The target was a putative acyl-CoA N-acyltransferase from Vibrio.

Target sequence: MDISPVEPTDFQDIVNLVAEVTRVDILPHFDEQGKTTFTASVIPDVEKTMTNDQYLCLKLTMDGEIVGYGAMRDKNYITHIFVSKKKQSKGLGKQLLEALLSSTDKDEVRLRSSVNATAFYEKFGFVATDSEQQVNGIRFVPMTCYR

Starting minibinder sequence: MFLFDFQPPDDPEFARAFALLFELMLALEELEDSPSVREMRRKLREFQRRMRGRTFAEVREERIRFAEEEVLPFLRQ

Modelled complex:
């Protein structure tokens, strides 16, 4: 198991991972508006993270396969974490999150948690900094890690 | 597990192509087996195989073309 920077040639493998995670873990919990918003906005945003130098992008590789993707903008805002469901029981989300947090020296790091994942991020020192919000059918909780 | 950000895409035409490909992947999991569904699955797998190991710039036009010429007509049938 290895965490390393994404290379430009990893693009399609990252897209495939995000598509699988989205299909299996994410969209089943959304109504039609949320599905539309997520697929129209969030999935295309992965391309931005890989082509825009404001982002640090890390991949998690197991047995030659990319099984995780994480991105952080401006060294203080984790924008993406996607981990293969087949491998989630192996602490891959924890390792990827820790690698992103270790990649910056900023005192505050922010993210927008899905409503189902707040307990996970709390284990790493994130606290909700506002109530649950909704944009175009997608619900989230803003969280910040103060360190 | 996932995180997301609500930023507009830098490349709206490419973003639309991604959305169509995602919609196709979702539809193929729900559609009943048929010759056309099997053919589209084959086309999708071959497309994904051709794209592997390429950069965004190298695949952009081909992905947009595949989405518009193959994916969209299939979804609208």
């Amino acid at each position: 198991m290895d965490i390393s920077p994404v290379e430009p040639t990893d693009f399609q493998d990252i897209v495939n991972l995000v598509a699988e995670v989205t299909r299996v873990d994410i969209l089943p919990h959304f109504d039609e508006q949320g599905k539309t918003t997520f697929t129209a906005s969030v999935i295309p945003d992965v391309e931005k993270t890989m082509t825009n130098d404001q982002y640090l992008c890390l991949k998690l590789t197991m047995d030659g396969e990319i099984v995780g993707y994480g991105a952080m903008r401006d060294k203080n805002y984790i924008t993406h974490i996607f981990v293969s469901k087949k491998k989630q029981s192996k602490g891959l989300g924890k390792q990827l999150l820790e690698a992103l947090l270790s990649s910056t020296d900023k005192d505050e790091v922010r993210l927008r948690s899905s409503v189902n994942a707040t307990a996970f991020y709390e284990k790493f020192g994130f606290v909700a900094t506002d109530s649950e919000q909704q944009v175009n059918g997608i619900r989230f909780v803003p969280m910040t890690c103060y360190r | 597990m996932f995180l997301f950000d609500f930023q507009p895409p830098d490349d709206p035409e490419f973003a639309r192509a991604f959305a169509l490909l995602f919609e196709l992947m979702l539809a193929l999991e729900e559609l009943e087996d048929s010759p056309s569904v099997r053919e589209m699955r084959r086309k999708l797998r071959e497309f994904q195989r051709r794209m592997r190991g390429r950069t965004f710039a190298e695949v952009r036009e081909e992905r947009i073309r595949f989405a518009e010429e193959e994916v969209l007509p299939f979804l609208r049938q």

All structures and binding outcomes here were predicted by computer, not measured.

The first variant put serine in place of Phe22, in the binder's first helix. The phenylalanine had rested against Val18, Ala19, Thr22, Thr39 and Ile43 on the target's helices. When serine was introduced, what we saw was looser predicted binding. No reliable bound structure emerged, but serine was probably too small and polar to cover this largely nonpolar patch. The starting design remained the template, the best design so far and the basis for the next variant.

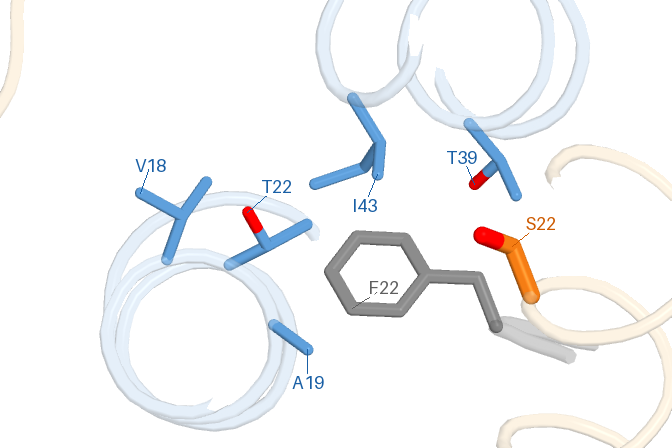
Serine (orange) in place of the binder's Phe22 (gray), with target residues Val18, Ala19, Thr22, Thr39 and Ile43 in blue. Throughout, dashed lines are the polar contacts of just the one model drawn; the discussion ignores those that don't recur across predictions.

In the binder's third helix, phenylalanine went in place of Arg63, which had hydrogen-bonded to the target's Gln12. Next to the template, this variant was predicted to bind about equally well, and it was not kept. The new ring lay against the target's Phe11, so a nonpolar contact may have offset the lost hydrogen bond.

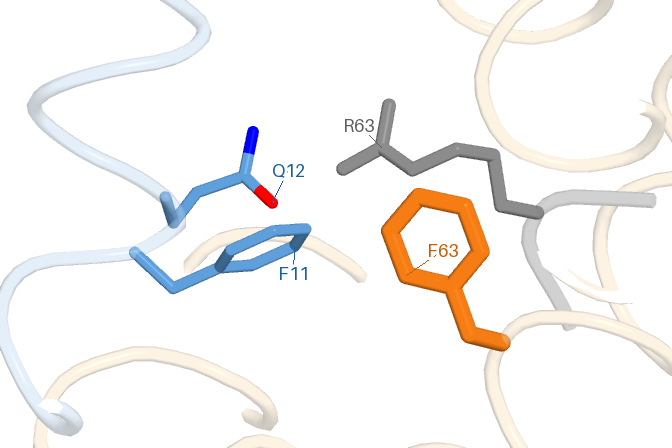
Phenylalanine in place of Arg63, with the target's Phe11 and Gln12.

Glutamine was then tried in place of Leu26, a first-helix residue that touched the target's Leu27. With this mutation, the modelled association seemed to hold, and the template stayed as it was. Glutamine found no lasting partner, while the binder's Met25 gained contact with the target's Arg23. The leucine contact apparently contributed little.

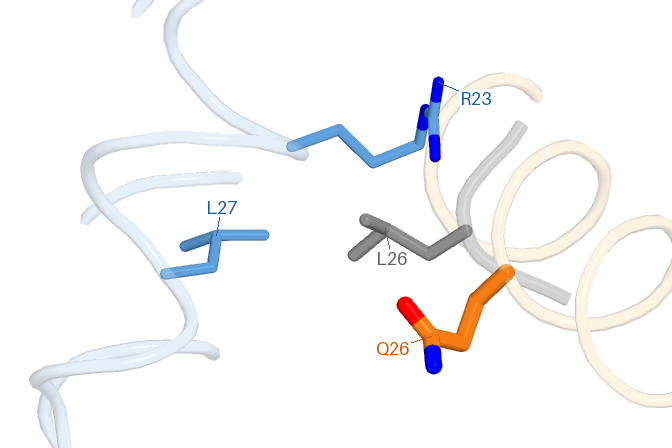
Glutamine in place of Leu26, with the target's Arg23 and Leu27.

Another variant had phenylalanine in place of the same Leu26, opposite the target's Leu27. Its computed grip was no tighter or looser than before, so leucine stayed. The ring preserved the contact with Leu27. Since polar and aromatic replacements fared alike, this position seemed undemanding.

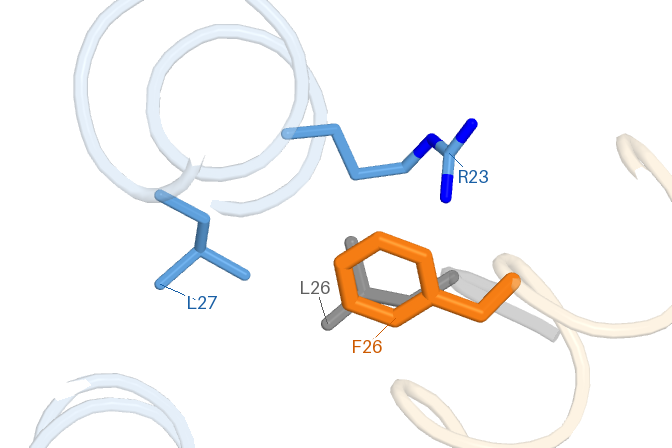
Phenylalanine in place of Leu26, with the target's Arg23 and Leu27.

In the binder's N-terminal loop, glutamate went in place of Gln7, which had only grazed the target's Asp45, Lys48, Tyr55 and Arg73. Once introduced, it had no clear effect on predicted binding and was not retained. It did form a salt bridge with Arg73, but the cost of stripping water from the charges, or the nearby negative Asp45, may have cancelled the benefit.

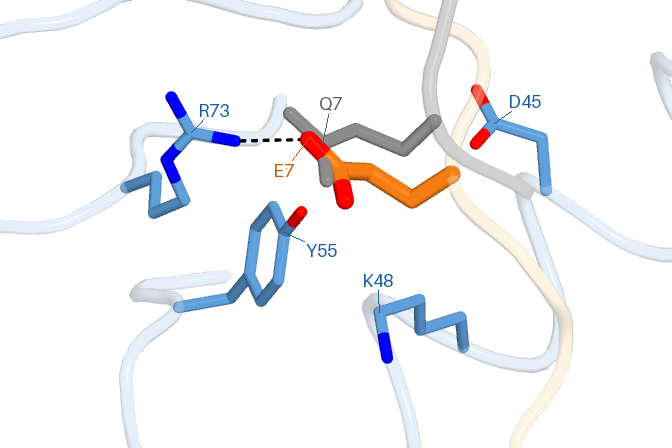
Glutamate in place of Gln7, with the target's Asp45, Lys48, Tyr55 and Arg73.

Tyrosine in place of Phe22 added a hydroxyl to the ring that covered the target's Val18, Ala19, Thr22, Thr39 and Ile43. The binder bearing it was predicted to stick about as well as the template, which was kept. Tyrosine left Val18 and Ile43, reached the target's Leu27 and hydrogen-bonded to the backbone of its Arg23. Taken with the serine result, this suggested that a bulky ring mattered more than its exact contacts.

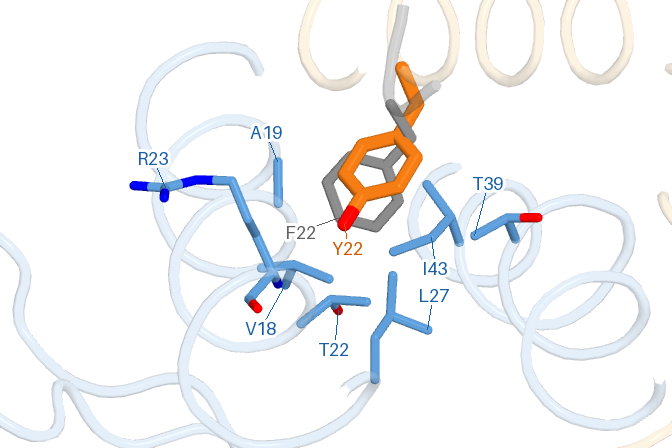
Tyrosine in place of Phe22, with target residues including Ala19, Thr22, Arg23, Leu27 and Thr39.

One helical turn earlier, leucine went in place of Phe18, which had lain against the target's Phe11, Val15, Ile43 and Pro44. On introducing leucine, we saw far tighter predicted binding, and this variant became the template. Leucine gave up Val15, kept the other partners and added the target's Glu47. Farther off, the binder's Asp5 gained hydrogen bonds to the target's Tyr77 and the backbone of its Thr79. A smaller, still hydrophobic side chain may have fitted better against these helices, letting the binder's loop settle too.

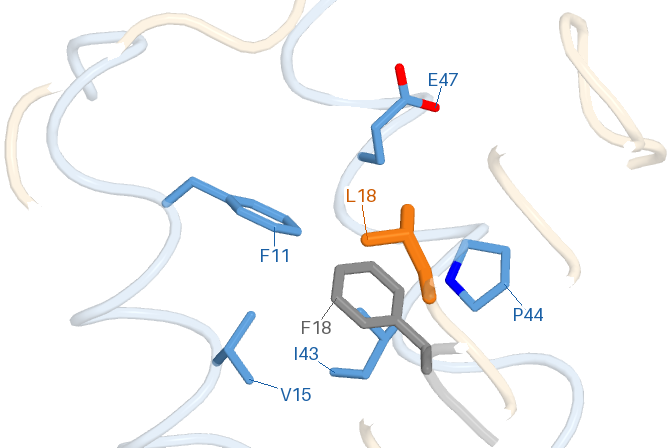
Leucine in place of Phe18, with the target's Phe11, Val15, Ile43, Pro44 and Glu47.

Glutamate in place of Asp10 lengthened a binder loop residue that formed a salt bridge with the target's Lys48. Compared with the template, the variant bound equally well in the prediction and was set aside. Glutamate lost the bridge and merely brushed the target's Asn52, which suggested that this ion pair was worth little.

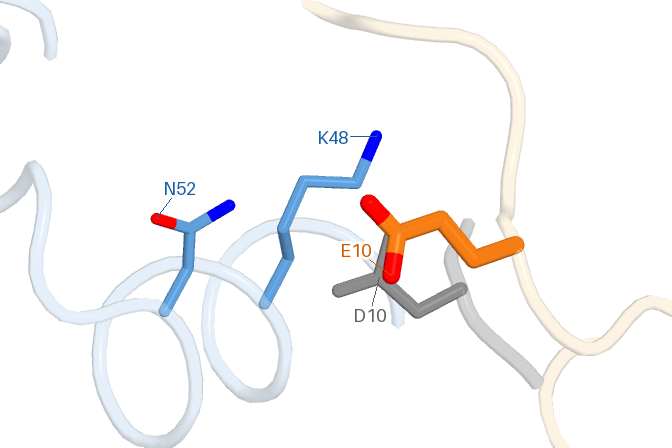
Glutamate in place of Asp10, with the target's Lys48 and Asn52.

At the start of the binder's third helix, proline went in place of Phe56, whose ring had touched the target's Phe11, Glu47, Met50 and Thr51. With proline, the computed association seemed to improve, and the mutation joined Leu18 in the template. Proline stayed against Phe11 and Thr51 and picked up the target's Pro8, while the binder's Met51 gained contact with the target's Gln12. Proline is often comfortable in the first turn of a helix, and here it may have combined a rigid backbone with a compact nonpolar surface.

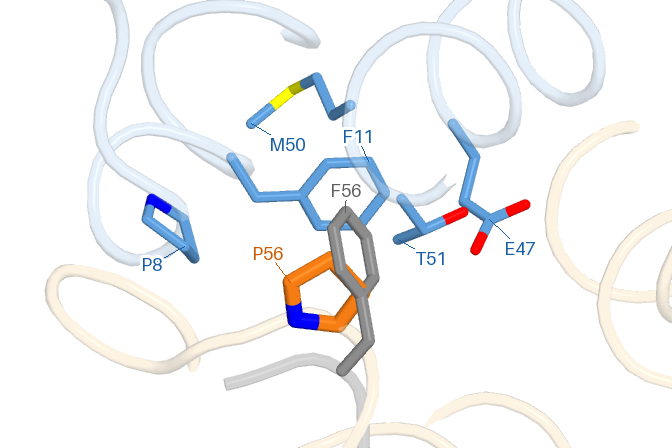
Proline in place of Phe56, with the target's Pro8, Phe11, Glu47, Met50 and Thr51.

Glutamine in place of Glu23 removed a charge from the binder's first helix, at a position that scarcely reached the target's Thr39. The variant's predicted grip was much the same as before, and it was not carried forward. Glutamine made no persistent contact, so the position was probably too peripheral for its charge to matter.

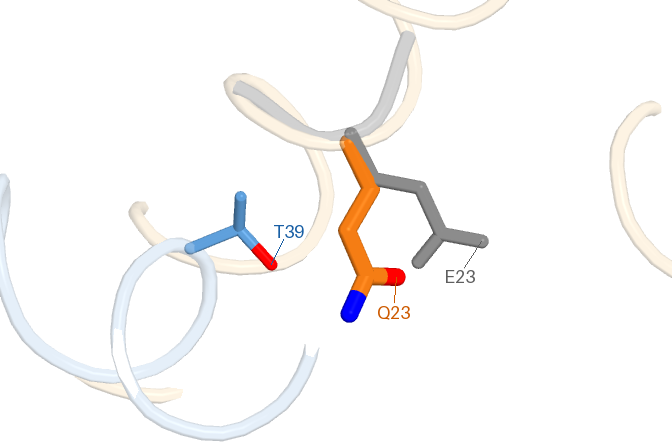
Glutamine in place of Glu23, with the target's Thr39.

Next came tyrosine in place of Leu3, a binder loop residue nestled among the target's strand residues Ile78, Thr79, His80, Ile81 and Leu111 and its helical Tyr121. When introduced, tyrosine left predicted binding essentially unchanged, and it was not adopted. It touched only the target's Thr79 and Arg112. The contacts did not explain why losing so much packing cost so little.

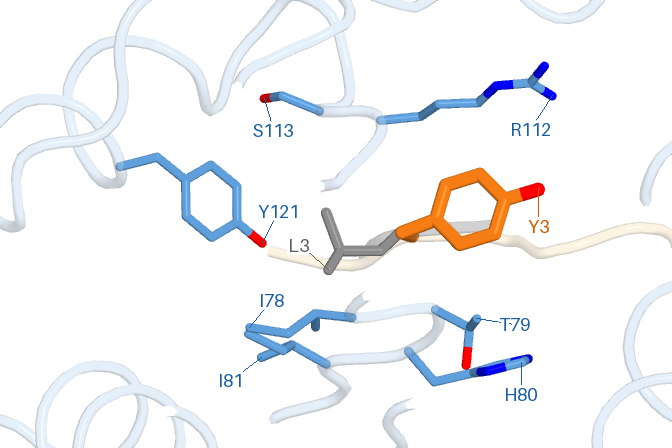
Tyrosine in place of Leu3, with target residues including Thr79, His80, Ile81 and Arg112.

Alanine in place of Leu3 trimmed the side chain lying on those same target strands. The binder bearing alanine was expected to stick as well as the template, which again stayed. Alanine touched the target's Ile81 and formed a backbone hydrogen bond with it, while the backbone of the binder's Phe2 bonded to the target's Ser114. These main-chain interactions may have compensated for the smaller side chain.

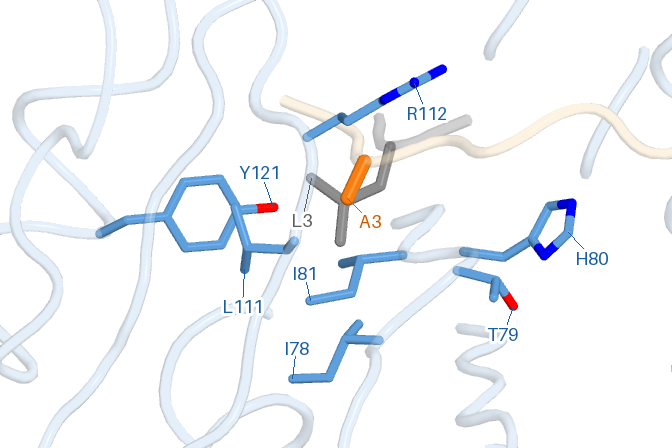
Alanine in place of Leu3, with target residues including Ile78, His80, Ile81, Leu111 and Tyr121.

In the binder's third helix, threonine went in place of Val59, which had no stable contact with the target in this template. When we introduced threonine, predicted binding was tighter, and the variant became the new template. Threonine made no stable contact either. Elsewhere, the binder's Phe22, Met25 and Leu26 gained contacts with the target's Val18, Val15 and Thr22, respectively, while some other packing was lost. A shift in the binder's helices was possible, but no direct contact explained the gain.

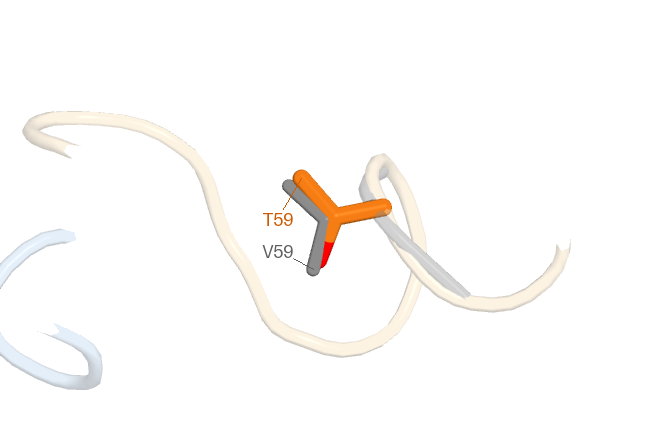
Threonine in place of Val59, with no target residue near enough to be drawn.

Asparagine was tried in place of Phe2, a binder loop residue that leaned on the target's Ile26, Phe30, Phe38, Phe82 and Ser114. Beside the template, this variant was computed to bind about equally well, and phenylalanine stayed. Asparagine only skimmed the target's Ile81 and Arg112, and the binder's Leu3 lost its hold on the target's Ile81 and Leu111. These losses left the steady outcome unexplained.

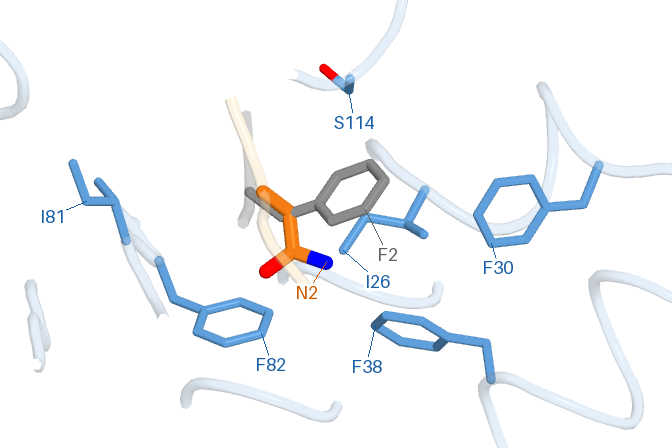
Asparagine in place of Phe2, with the target's Ile26, Phe30, Phe38, Ile81, Phe82 and Ser114.

Phenylalanine in place of Leu18 restored the starting residue where leucine touched the target's Phe11, Ile43, Pro44 and Glu47. With this mutation, the predicted association deteriorated sharply, so the template kept leucine. The ring held on to Phe11 and Ile43 alone, and the binder's Phe6, Gln7 and Phe22 lost contacts with the target's Val42, Asp45 and Val18, respectively. As in the earlier comparison, phenylalanine seemed too bulky here for the rest of the interface to seat well.

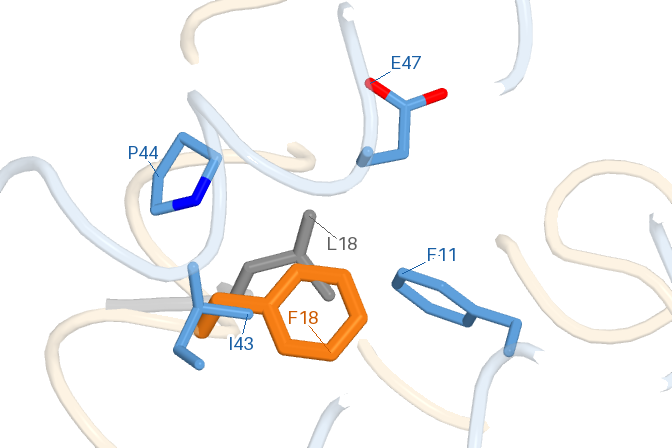
Phenylalanine in place of Leu18, with the target's Phe11, Ile43, Pro44 and Glu47.

Valine went in place of Leu3, which in this template touched the target's His80, Ile81, Leu111 and Tyr121 and shared a backbone hydrogen bond with Ile81. The variant's modelled grip was neither tighter nor looser, and the template stood. Valine lost that bond but kept the packing and added the target's Ile78, Thr79 and Arg112. As with tyrosine and alanine, the loop seemed able to adjust to a different side chain.

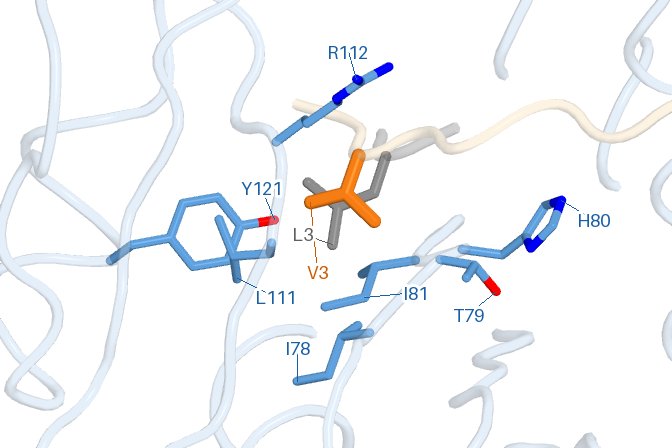
Valine in place of Leu3, with the target's Ile78, Thr79, His80, Ile81, Leu111, Arg112 and Tyr121.

The best design overall carried leucine in place of Phe18, proline in place of Phe56 and threonine in place of Val59. It was predicted to bind far better than the start, with a confidently modelled interface.

Final sequence: MFLFDFQPPDDPEFARALALLFELMLALEELEDSPSVREMRRKLREFQRRMRGRTPAETREERIRFAEEEVLPFLRQ

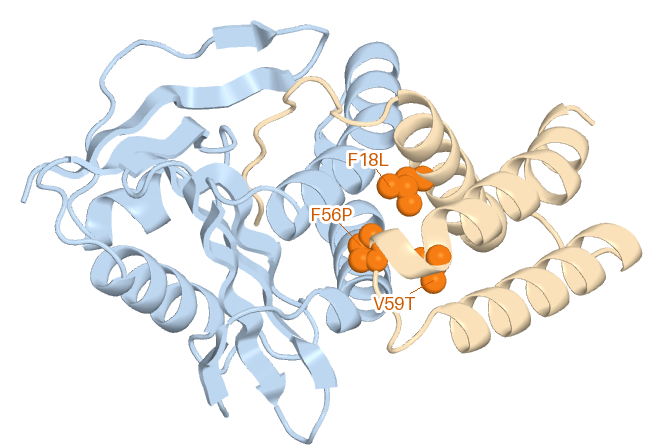
The whole final complex, with the target in pale blue, the binder in pale orange and the side chains that differ from the start as orange spheres.

The predictions favored a binder that covered the target's helices with nonpolar side chains of suitable size. Binder position 18 mattered most, with leucine strongly preferred to phenylalanine against the target's Phe11, Ile43, Pro44 and Glu47. Position 22 did equally well with phenylalanine or tyrosine over the target's Ala19, Thr22 and Thr39. In the binder's third helix, proline was favored at 56, beside the target's Pro8 and Phe11, and threonine at 59, apparently for indirect reasons.

The binder's N-terminal loop made backbone hydrogen bonds to the target's Thr79 and Ile81, yet tolerated side-chain changes at positions 2 and 3. The mutations tried at binder positions 7, 10, 23, 26 and 63 likewise made little predicted difference, even when a salt bridge was gained or lost. The choices to avoid, according to the predictions, were a bulky ring at 18 and a small polar residue at 22.